Nanobody design against an Actinomycetes phospholipase

Target phospholipase: MTEHHHHYGTSEPGSVILELGEGIGALVLDAPPDLAGQEIEISPSEGGPRTHSMVRERHTGVRTVYAAVYPVLAAGDYVVWRQDGSQAGQVTIRGGQASRFRWPEVTPAGLA

Starting nanobody (both chains numbered sequentially): QVQLVESGGGLVQAGDSLRLSCAASGRPLRFLMVGWFRQAPGKERERVASIIPQFDVADYADSVKGRFTISRDNAKRTLYLQMNTLKPEDTAVYYCAAIRSATNTYWGQGTQVTVSS

The predicted pose of the binder on its target:
């Protein structure tokens, strides 16, 4: 019950990055608590289908945070989307590394 | 090379707890993800719980959230899965995995967990 088919616990199509030879990374998207339970979409900046992960409460030892985790992503640049379809920002995924994106917060006073 | 060895599986009753361990040996590599996967008869292997070591962030499948806890001891190079409130649906072979890339992934041999009602 091992890797006799090539092969990994096998590249799963639902989250599969078929271009695995370009390297894979992961993304931790930190979000405010009011986004808990929401799916956050991201997509390659050069175009391509969106993928999503739900913002969930997570424990990192002694801390509790709210984050969406994308455990396997093809390396490259990604757009992070807001629920209204606008961009929340961009993040670069590097092969063999995890990246972090912090959901932009509303600044209390603009440039006052 | 890295070698992963799971231990701690067995037969338990529904509601019981069980703790799995995964000891790593060989070359000390940095991994993108370390975690536990499981495969029940007739089903595809699924991720149960994982840690992204760079940020020490854990993630869980919905079916185990609140019942299972992944943790690690880096000094001992050991990954743990604490499984509480076990259900018959948790019956599976559990595998430890350490993922560096799509083509550079290390798996343990698997340990059987059987939960009887």
């Amino acid at each position: 019950m091992t890797e006799h088919h090539h092969h990994y616990g096998t590249s799963e199509p639902g989250s599969v990055i078929l271009e695995l030879g370009e390297g894979i990374g992961a993304l931790v998207l930190d979000a405010p608590p009011d986004l808990a339970g929401q799916e956050i979409e991201i997509s390659p900046s050069e175009g391509g289908p969106r993928t999503h992960s739900m913002v969930r409460e997570r424990h990192t030892g002694v801390r509790t945070v709210y984050a969406a985790v994308y455990p396997v992503l093809a390396a490259g640049d990604y757009v992070v989307w807001r629920q209204d379809g606008s961009q929340a920002g961009q993040v670069t995924i590097r092969g063999g590394q995890a990246s972090r994106f912090r959901w932009p917060e509303v600044t209390p006073a603009g440039l006052a | 090379q890295v070698q992963l060895v799971e231990s701690g599986g067995g037969l338990v009753q529904a509601g019981d707890s069980l703790r799995l361990s995964c000891a790593a040996s060989g070359r000390p590599l940095r991994f993108l993800m370390v975690g536990w996967f499981r495969q029940a008869p007739g089903k595809e292997r699924e991720r149960v719980a994982s840690i992204i070591p760079q940020f020490d962030v854990a993630d869980y499948a919905d079916s185990v959230k609140g019942r299972f806890t992944i943790s690690r001891d880096n000094a001992k190079r050991t990954l743990y899965l604490q499984m509480n409130t076990l259900k018959p649906e948790d019956t599976a072979v559990y595998y430890c995995a350490a993922i560096r890339s799509a083509t550079n992934t290390y798996w343990g041999q698997g340990t059987q967990v059987t939960v009887s009602s």

Every verdict on binding came from a predicted interface, with structures and outcomes computed rather than measured.

(1) Thr103→Met, in the nanobody's CDR3, left predicted affinity about level, and the starting design remained the incumbent. The threonine had made no consistent contact with the target, so there may have been little to lose. The mutant could not be placed reliably enough to say what methionine did.

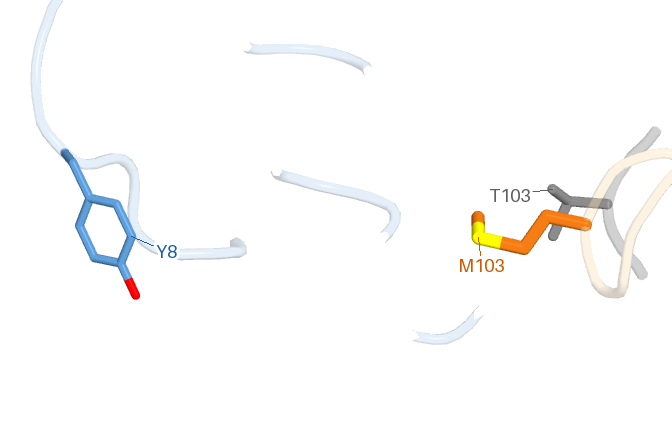
Thr103→Met with target Tyr8, showing the old side chain in gray, the new one in orange and the target in blue. Dashes in these pictures mark polar contacts in a single prediction; the text goes by what most predictions agree on, which may be fewer bonds.

(2) Ile52→Tyr in CDR2 and Thr105→Arg in CDR3 together scored below the incumbent. Ile52 had rested against target Ala26, while Thr105 had no regular partner. A tyrosine ring may have been too bulky there, but the mutant's pose was uncertain and neither mutation was tested alone.

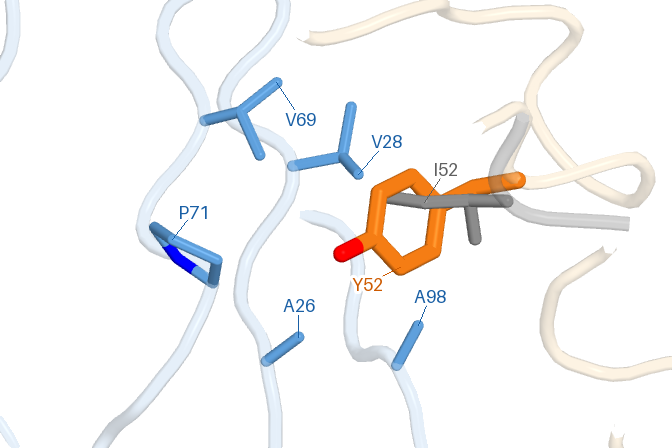
Ile52→Tyr with target Ala26, Val28, Val69, Pro71 and Ala98.

(3) With Phe55→Leu in CDR2 and Ala102→Ser in CDR3, predicted affinity fell. Phe55 had lain across target Val28, Ala98, Ser99 and Arg100, and Ala102 against target Leu20 and Ile24. No dependable pose emerged, but leucine offers less surface than a ring and serine brings a hydroxyl to nonpolar neighbours, so either could have contributed.

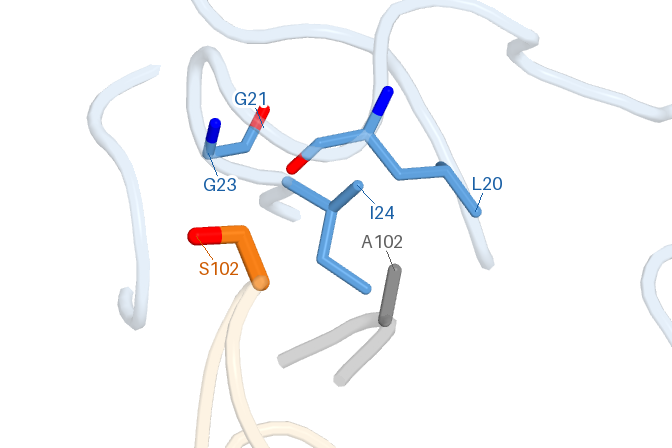
Ala102→Ser with target Leu20, Gly21, Gly23 and Ile24.

(4) The mutant carrying Met33→Ala in CDR1 and Thr103→Arg in CDR3 underperformed in silico. Met33 had only grazed target Pro71, and Thr103 had no lasting contact. With the new binding mode unresolved, these sparse contacts did not explain the loss.

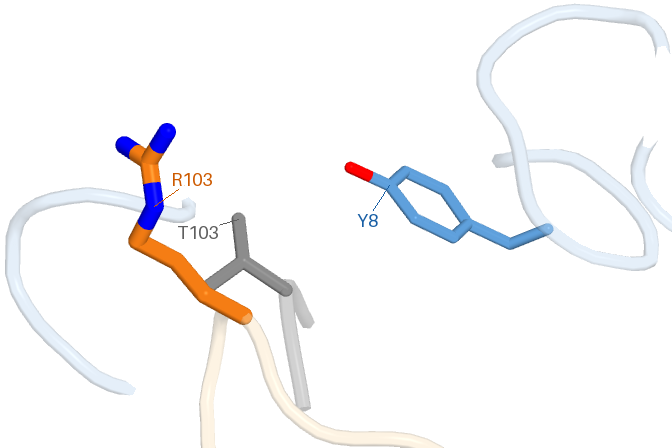
Thr103→Arg with target Tyr8.

(5) The CDR2 mutations Gln54→Tyr, Phe55→Tyr and Asp56→Met were together predicted to be damaging. Gln54 had hydrogen-bonded to the backbone of target Ala98, part of the patch covered by Phe55, whereas Asp56 had merely brushed target Thr60 and Gly61. Losing the glutamine amide or adding a hydroxyl to the ring may have disturbed that patch, though the mutant's placement was too uncertain to tell.

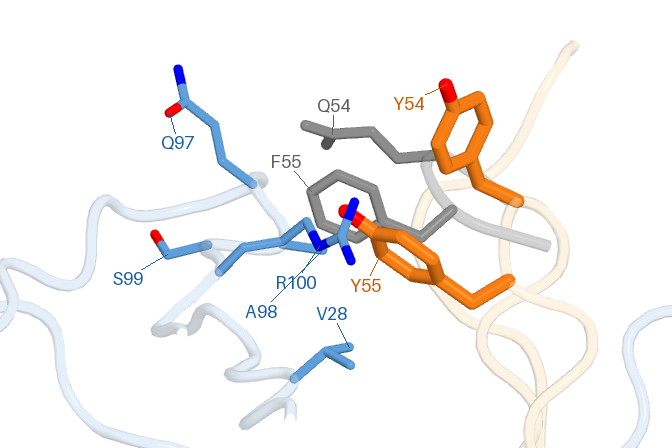
Gln54→Tyr and Phe55→Tyr with target Val28 and Gln97 through Arg100.

(6) Ser101→Trp, alone in CDR3, scored below the incumbent. The serine had made only glancing contact with target Ile24, and the tryptophan mutant had no well-defined pose. One reading is that the loop ran too close to the target to accommodate so large a side chain.

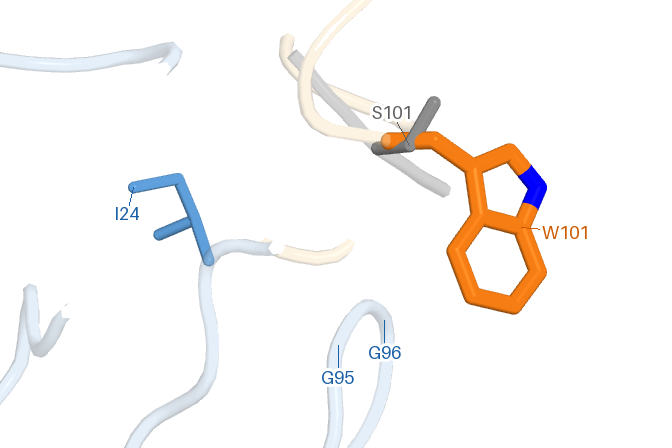
Ser101→Trp with target Ile24, Gly95 and Gly96.

(7) Ser50→Tyr and Asp59→Glu, both in CDR2, raised predicted affinity, and this mutant became the incumbent. Where Ser50 had lacked a stable partner, tyrosine lay against target Val69 and Pro71, a nonpolar surface suited to a ring. Asp59 had touched target Val69 and formed a salt bridge with target Arg58; the longer glutamate bridged to both Arg56 and Arg58 of the target. The nanobody shifted, and its Ile52 lost contact with target Ala26. Either mutation, or both, could have supplied the gain.

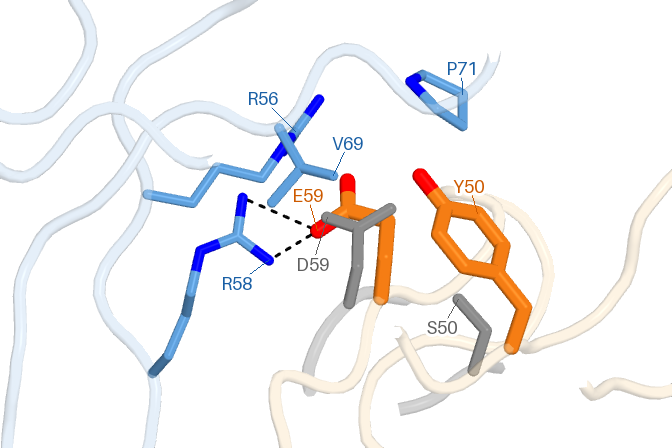
Ser50→Tyr and Asp59→Glu with target Arg56, Arg58, Val69 and Pro71.

(8) The CDR3 pair Ser101→Gly and Asn104→Gly outperformed the incumbent in silico and was carried forward. Neither old residue had held a steady contact in the incumbent. After another shift in pose, Gly101 formed a backbone-to-backbone hydrogen bond with target Ile24, while Gly104 remained unengaged. Glycine's small size and flexibility plausibly let the main chain approach the target, although the two mutations were not separated.

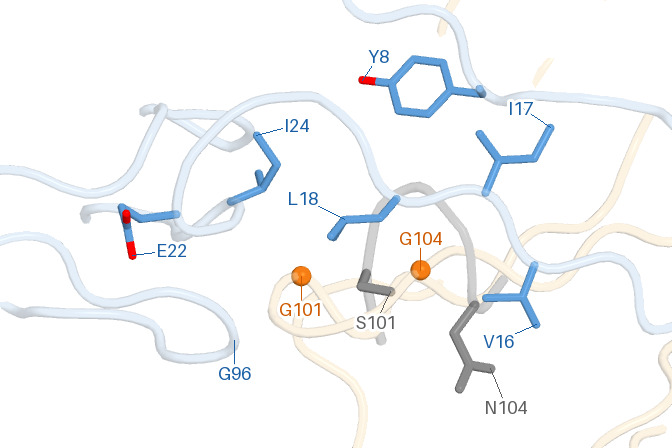
Ser101→Gly and Asn104→Gly with target residues including Leu18, Glu22, Ile24 and Gly96.

(9) Phe55→Gln sent predicted affinity sharply down. The CDR2 phenylalanine had still covered target Val28 and Ala98 through Arg100, and without it no reliable pose was found. As a lone mutation, it showed that this position mattered to the prediction, probably because a flexible, polar amide could not replace a broad hydrophobic face.

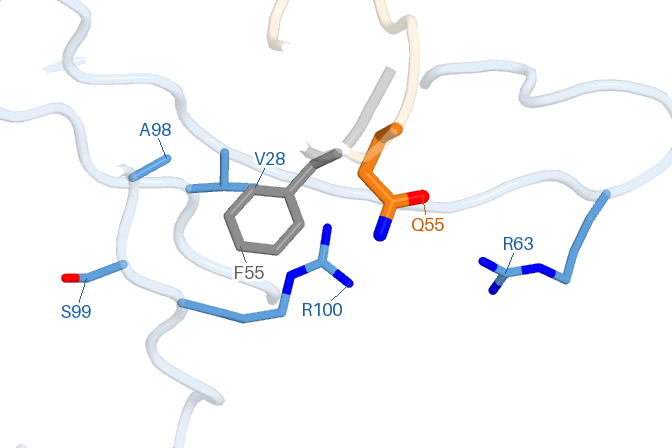
Phe55→Gln with target Val28, Arg63, Ala98, Ser99 and Arg100.

(10) Gly101→Pro with Tyr106→Gly, both in CDR3, scored far below the incumbent. Gly101 had supplied the main-chain hydrogen bond to target Ile24, whereas Tyr106 had no persistent target contact. Proline restricts the backbone and lacks an amide hydrogen, so it may have prevented that bond. The pose was unresolved, however, and removing the tyrosine could also have unsettled the loop.

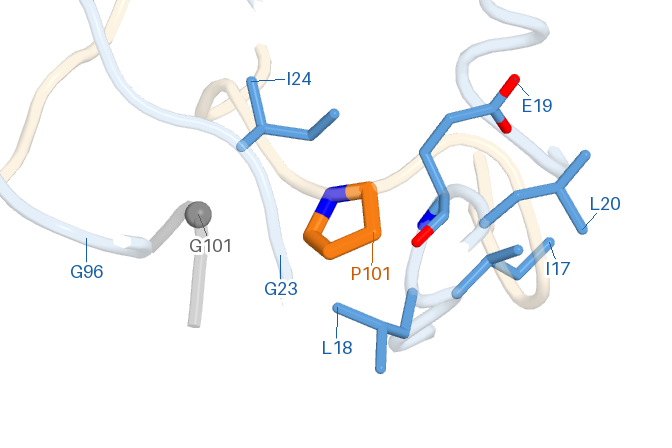
Gly101→Pro with target residues including Leu20, Gly23, Ile24 and Gly96.

(11) Leu32→Gly in CDR1, combined with Val57→Leu in CDR2, was predicted to be severely damaging. Leu32 had nestled between two target segments, Ile24 to Ala26 and Gly96 to Ala98, and Val57 had met target Val28 and Arg58. Glycine would presumably leave the space between those segments empty. The mutant could not be positioned with confidence, and a poor fit of leucine at position 57 remained possible too.

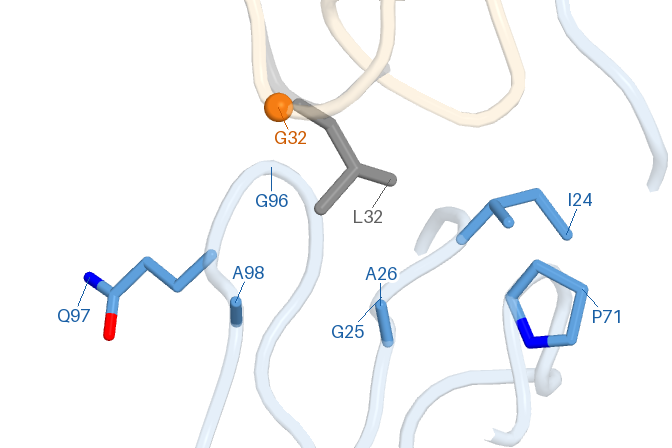
Leu32→Gly with target Ile24 through Ala26, Pro71 and Gly96 through Ala98.

(12) A mutant with Ala58→Ile in CDR2 and Gly101→Thr and Thr105→Ile in CDR3 underperformed by a wide margin in silico. Ile58 preserved the hydrogen bond from its backbone to target Arg58. Ile105 settled against target Tyr8, which the threonine had only skimmed. Thr101 leaned on target Gly96 but lacked the backbone bond to target Ile24, suggesting that the added packing did not make up for the lost main-chain contact.

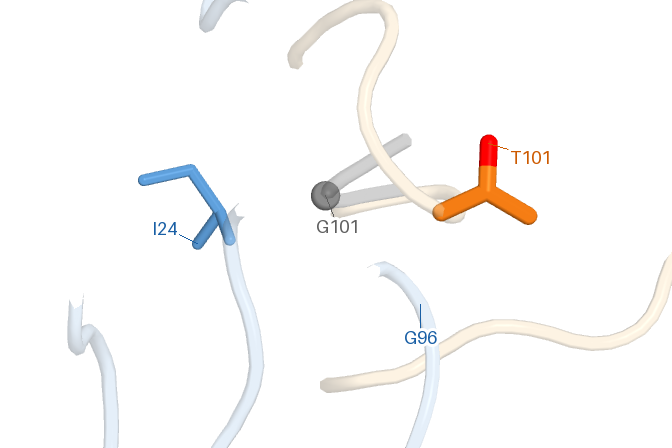
Gly101→Thr with target Ile24 and Gly96.

(13) After Gly104→Asp, Thr105→Tyr and Tyr106→Phe in CDR3, predicted affinity fell steeply. This stretch had previously made little contact. Now Phe106 lay against target Ser15 and Ile17, while Asp104 and Tyr105 touched the target only lightly. The pose moved, however, breaking the bond from Gly101 to target Ile24 and parting nanobody Leu32 from target Gly96 and nanobody Arg47 from target Pro71. A new peripheral contact seemed to have come at the expense of more valuable ones.

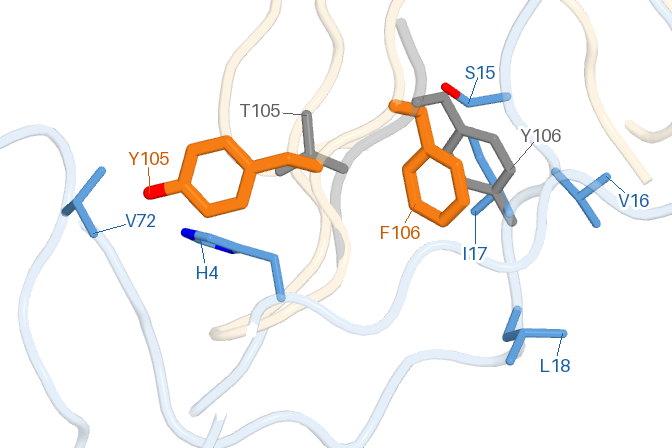
Thr105→Tyr and Tyr106→Phe with target His4, Ser15 through Leu18 and Val72.

(14) Ala102→Thr in CDR3 was predicted to be advantageous and gave the next incumbent. By this stage the alanine had only faint contact with target Ile24, Gly95 and Gly96, whereas threonine sat against target Gly95. The gain belonged to this one mutation, perhaps because a slightly larger side chain closed a gap over the exposed glycine backbone.

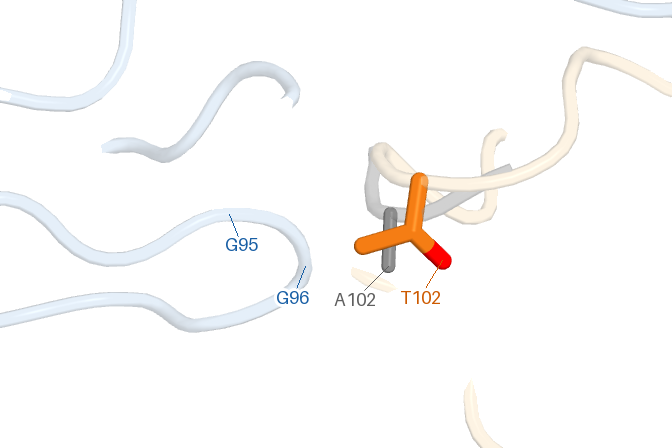
Ala102→Thr with target Gly95 and Gly96.

(15) Phe55→Gln together with Glu59→Asp scored far below the incumbent. These CDR2 mutations removed the ring from target Val28 and Ala98 through Arg100, and shortened the acid that had paired with target Arg56 and Arg58. No trustworthy pose resulted. Since Phe55→Gln alone had caused a large predicted loss in mutant 9, it was the likelier cause.

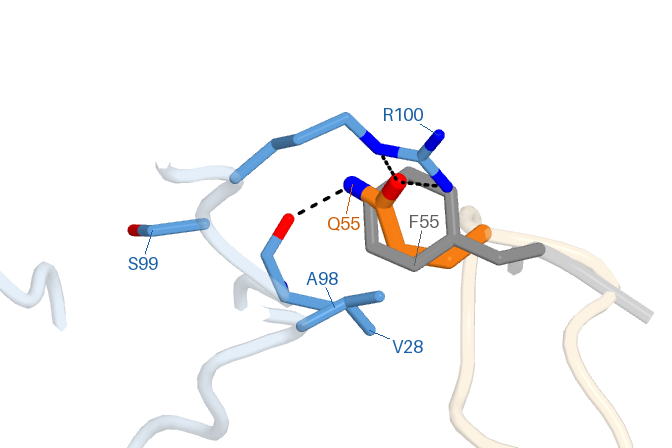
Phe55→Gln with target Val28, Ala98, Ser99 and Arg100.

(16) With Val57→Ile and Glu59→Asp in CDR2 and Arg100→Pro in CDR3, predicted affinity rose, and all three mutations were kept. Val57 had contacted only target Val28 in the incumbent; in a shifted pose, the larger isoleucine also reached target Arg58 and Thr60. Asp59 retained the salt bridge to target Arg58 but gave up that to target Arg56. Nanobody Pro100, like the arginine before it, just grazed target Gly96. Fuller packing at position 57 or a stiffer CDR3 could explain the gain, and the second salt bridge appeared dispensable in this setting.

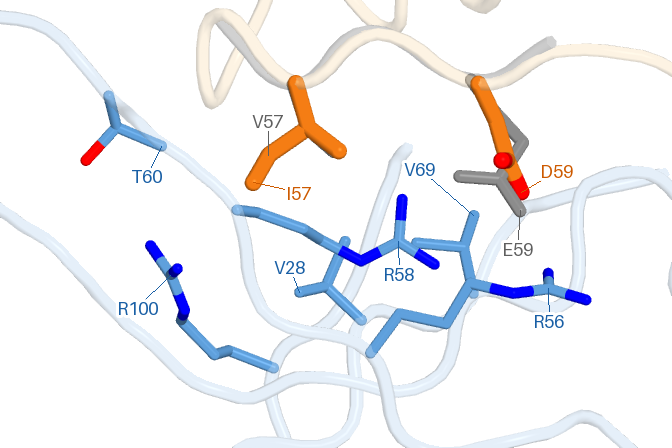
Val57→Ile and Glu59→Asp with target residues including Val28, Arg56, Arg58 and Thr60.

(17) Gly101→Met in CDR3 greatly underperformed the new incumbent in silico. Glycine had maintained its backbone bond with target Ile24, and the methionine mutant found no clear binding mode. This single mutation supported the inference that the loop needed glycine's compactness or flexibility here, consistent with the tryptophan, proline and threonine mutants.

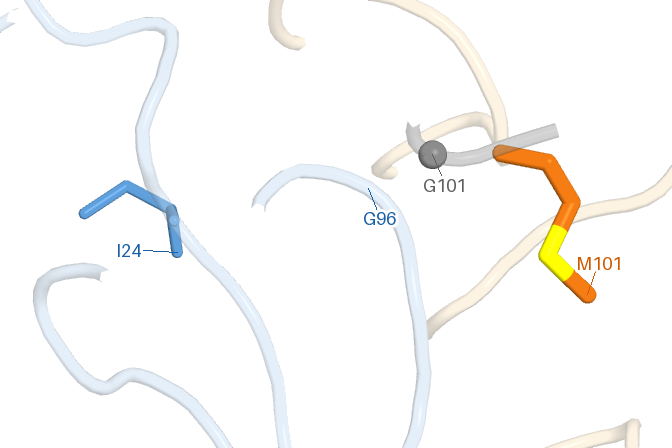
Gly101→Met with target Ile24 and Gly96.

(18) Phe55→Leu in CDR2 plus Pro100→Gln in CDR3 was predicted to be highly damaging. Phe55 had spanned target Val28 and Ala98 through Arg100, while Pro100 had scarcely reached target Gly96. The new contacts could not be established. Loss of the ring was a plausible cause, as in mutant 3, though removing proline may also have loosened CDR3.

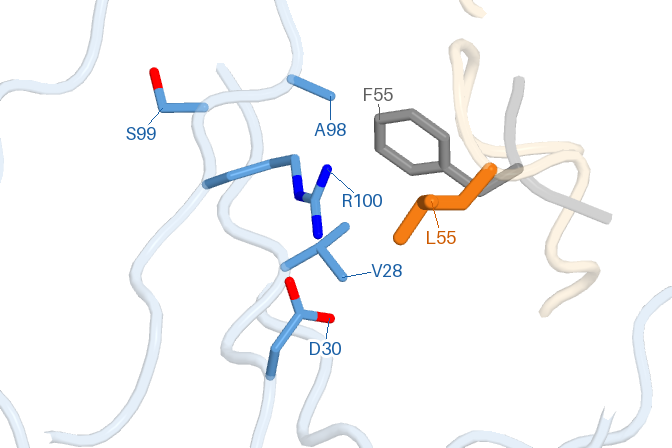
Phe55→Leu with target Val28, Asp30, Ala98, Ser99 and Arg100.

Mutant 16 was the best design overall, with a confidently modelled interface and predicted affinity far above that of the start. It carried Ser50→Tyr, Val57→Ile, Arg100→Pro, Ser101→Gly, Ala102→Thr and Asn104→Gly, with position 59 back at its original aspartate.

Final nanobody: QVQLVESGGGLVQAGDSLRLSCAASGRPLRFLMVGWFRQAPGKERERVAYIIPQFDIADYADSVKGRFTISRDNAKRTLYLQMNTLKPEDTAVYYCAAIPGTTGTYWGQGTQVTVSS

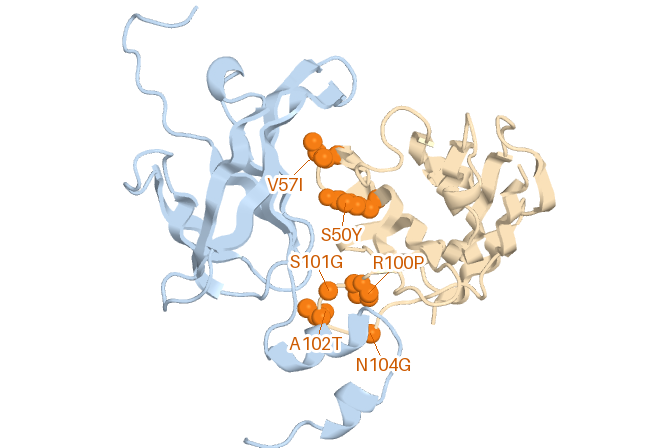
The whole final complex, with the target in pale blue, the nanobody in pale orange and side chains that differ from the start as orange spheres.

The predictions favored a binder that covered this target's strands and adjoining loops with hydrophobic side chains from CDR1 and CDR2. The clearest case was Phe55, over target Val28 and Ala98 through Arg100. Positions changed only in combination pointed the same way: leucine at 32 between the target segments around Gly25 and Gln97, tyrosine at 50 on target Val69 and Pro71, and isoleucine at 57 against target Val28, Arg58 and Thr60. In CDR3 the predictions favored glycine at 101, bonded through its backbone to target Ile24, and threonine at 102 against target Gly95.

Polar contacts completed the modelled interface. Gln54 bonded to the backbone of target Ala98, while target Arg58 met both the backbone of nanobody Ala58 and an acid at position 59, where aspartate and glutamate each appeared in improved designs. Framework Asp62 paired with target Arg56, close to the like charge of nanobody Lys65; neither framework position was varied. The predictions argued against replacing Phe55 or giving position 101 a side chain and, less directly, against stripping away Leu32 or remodelling positions 104 to 106 in ways that pulled the nanobody off its existing contacts.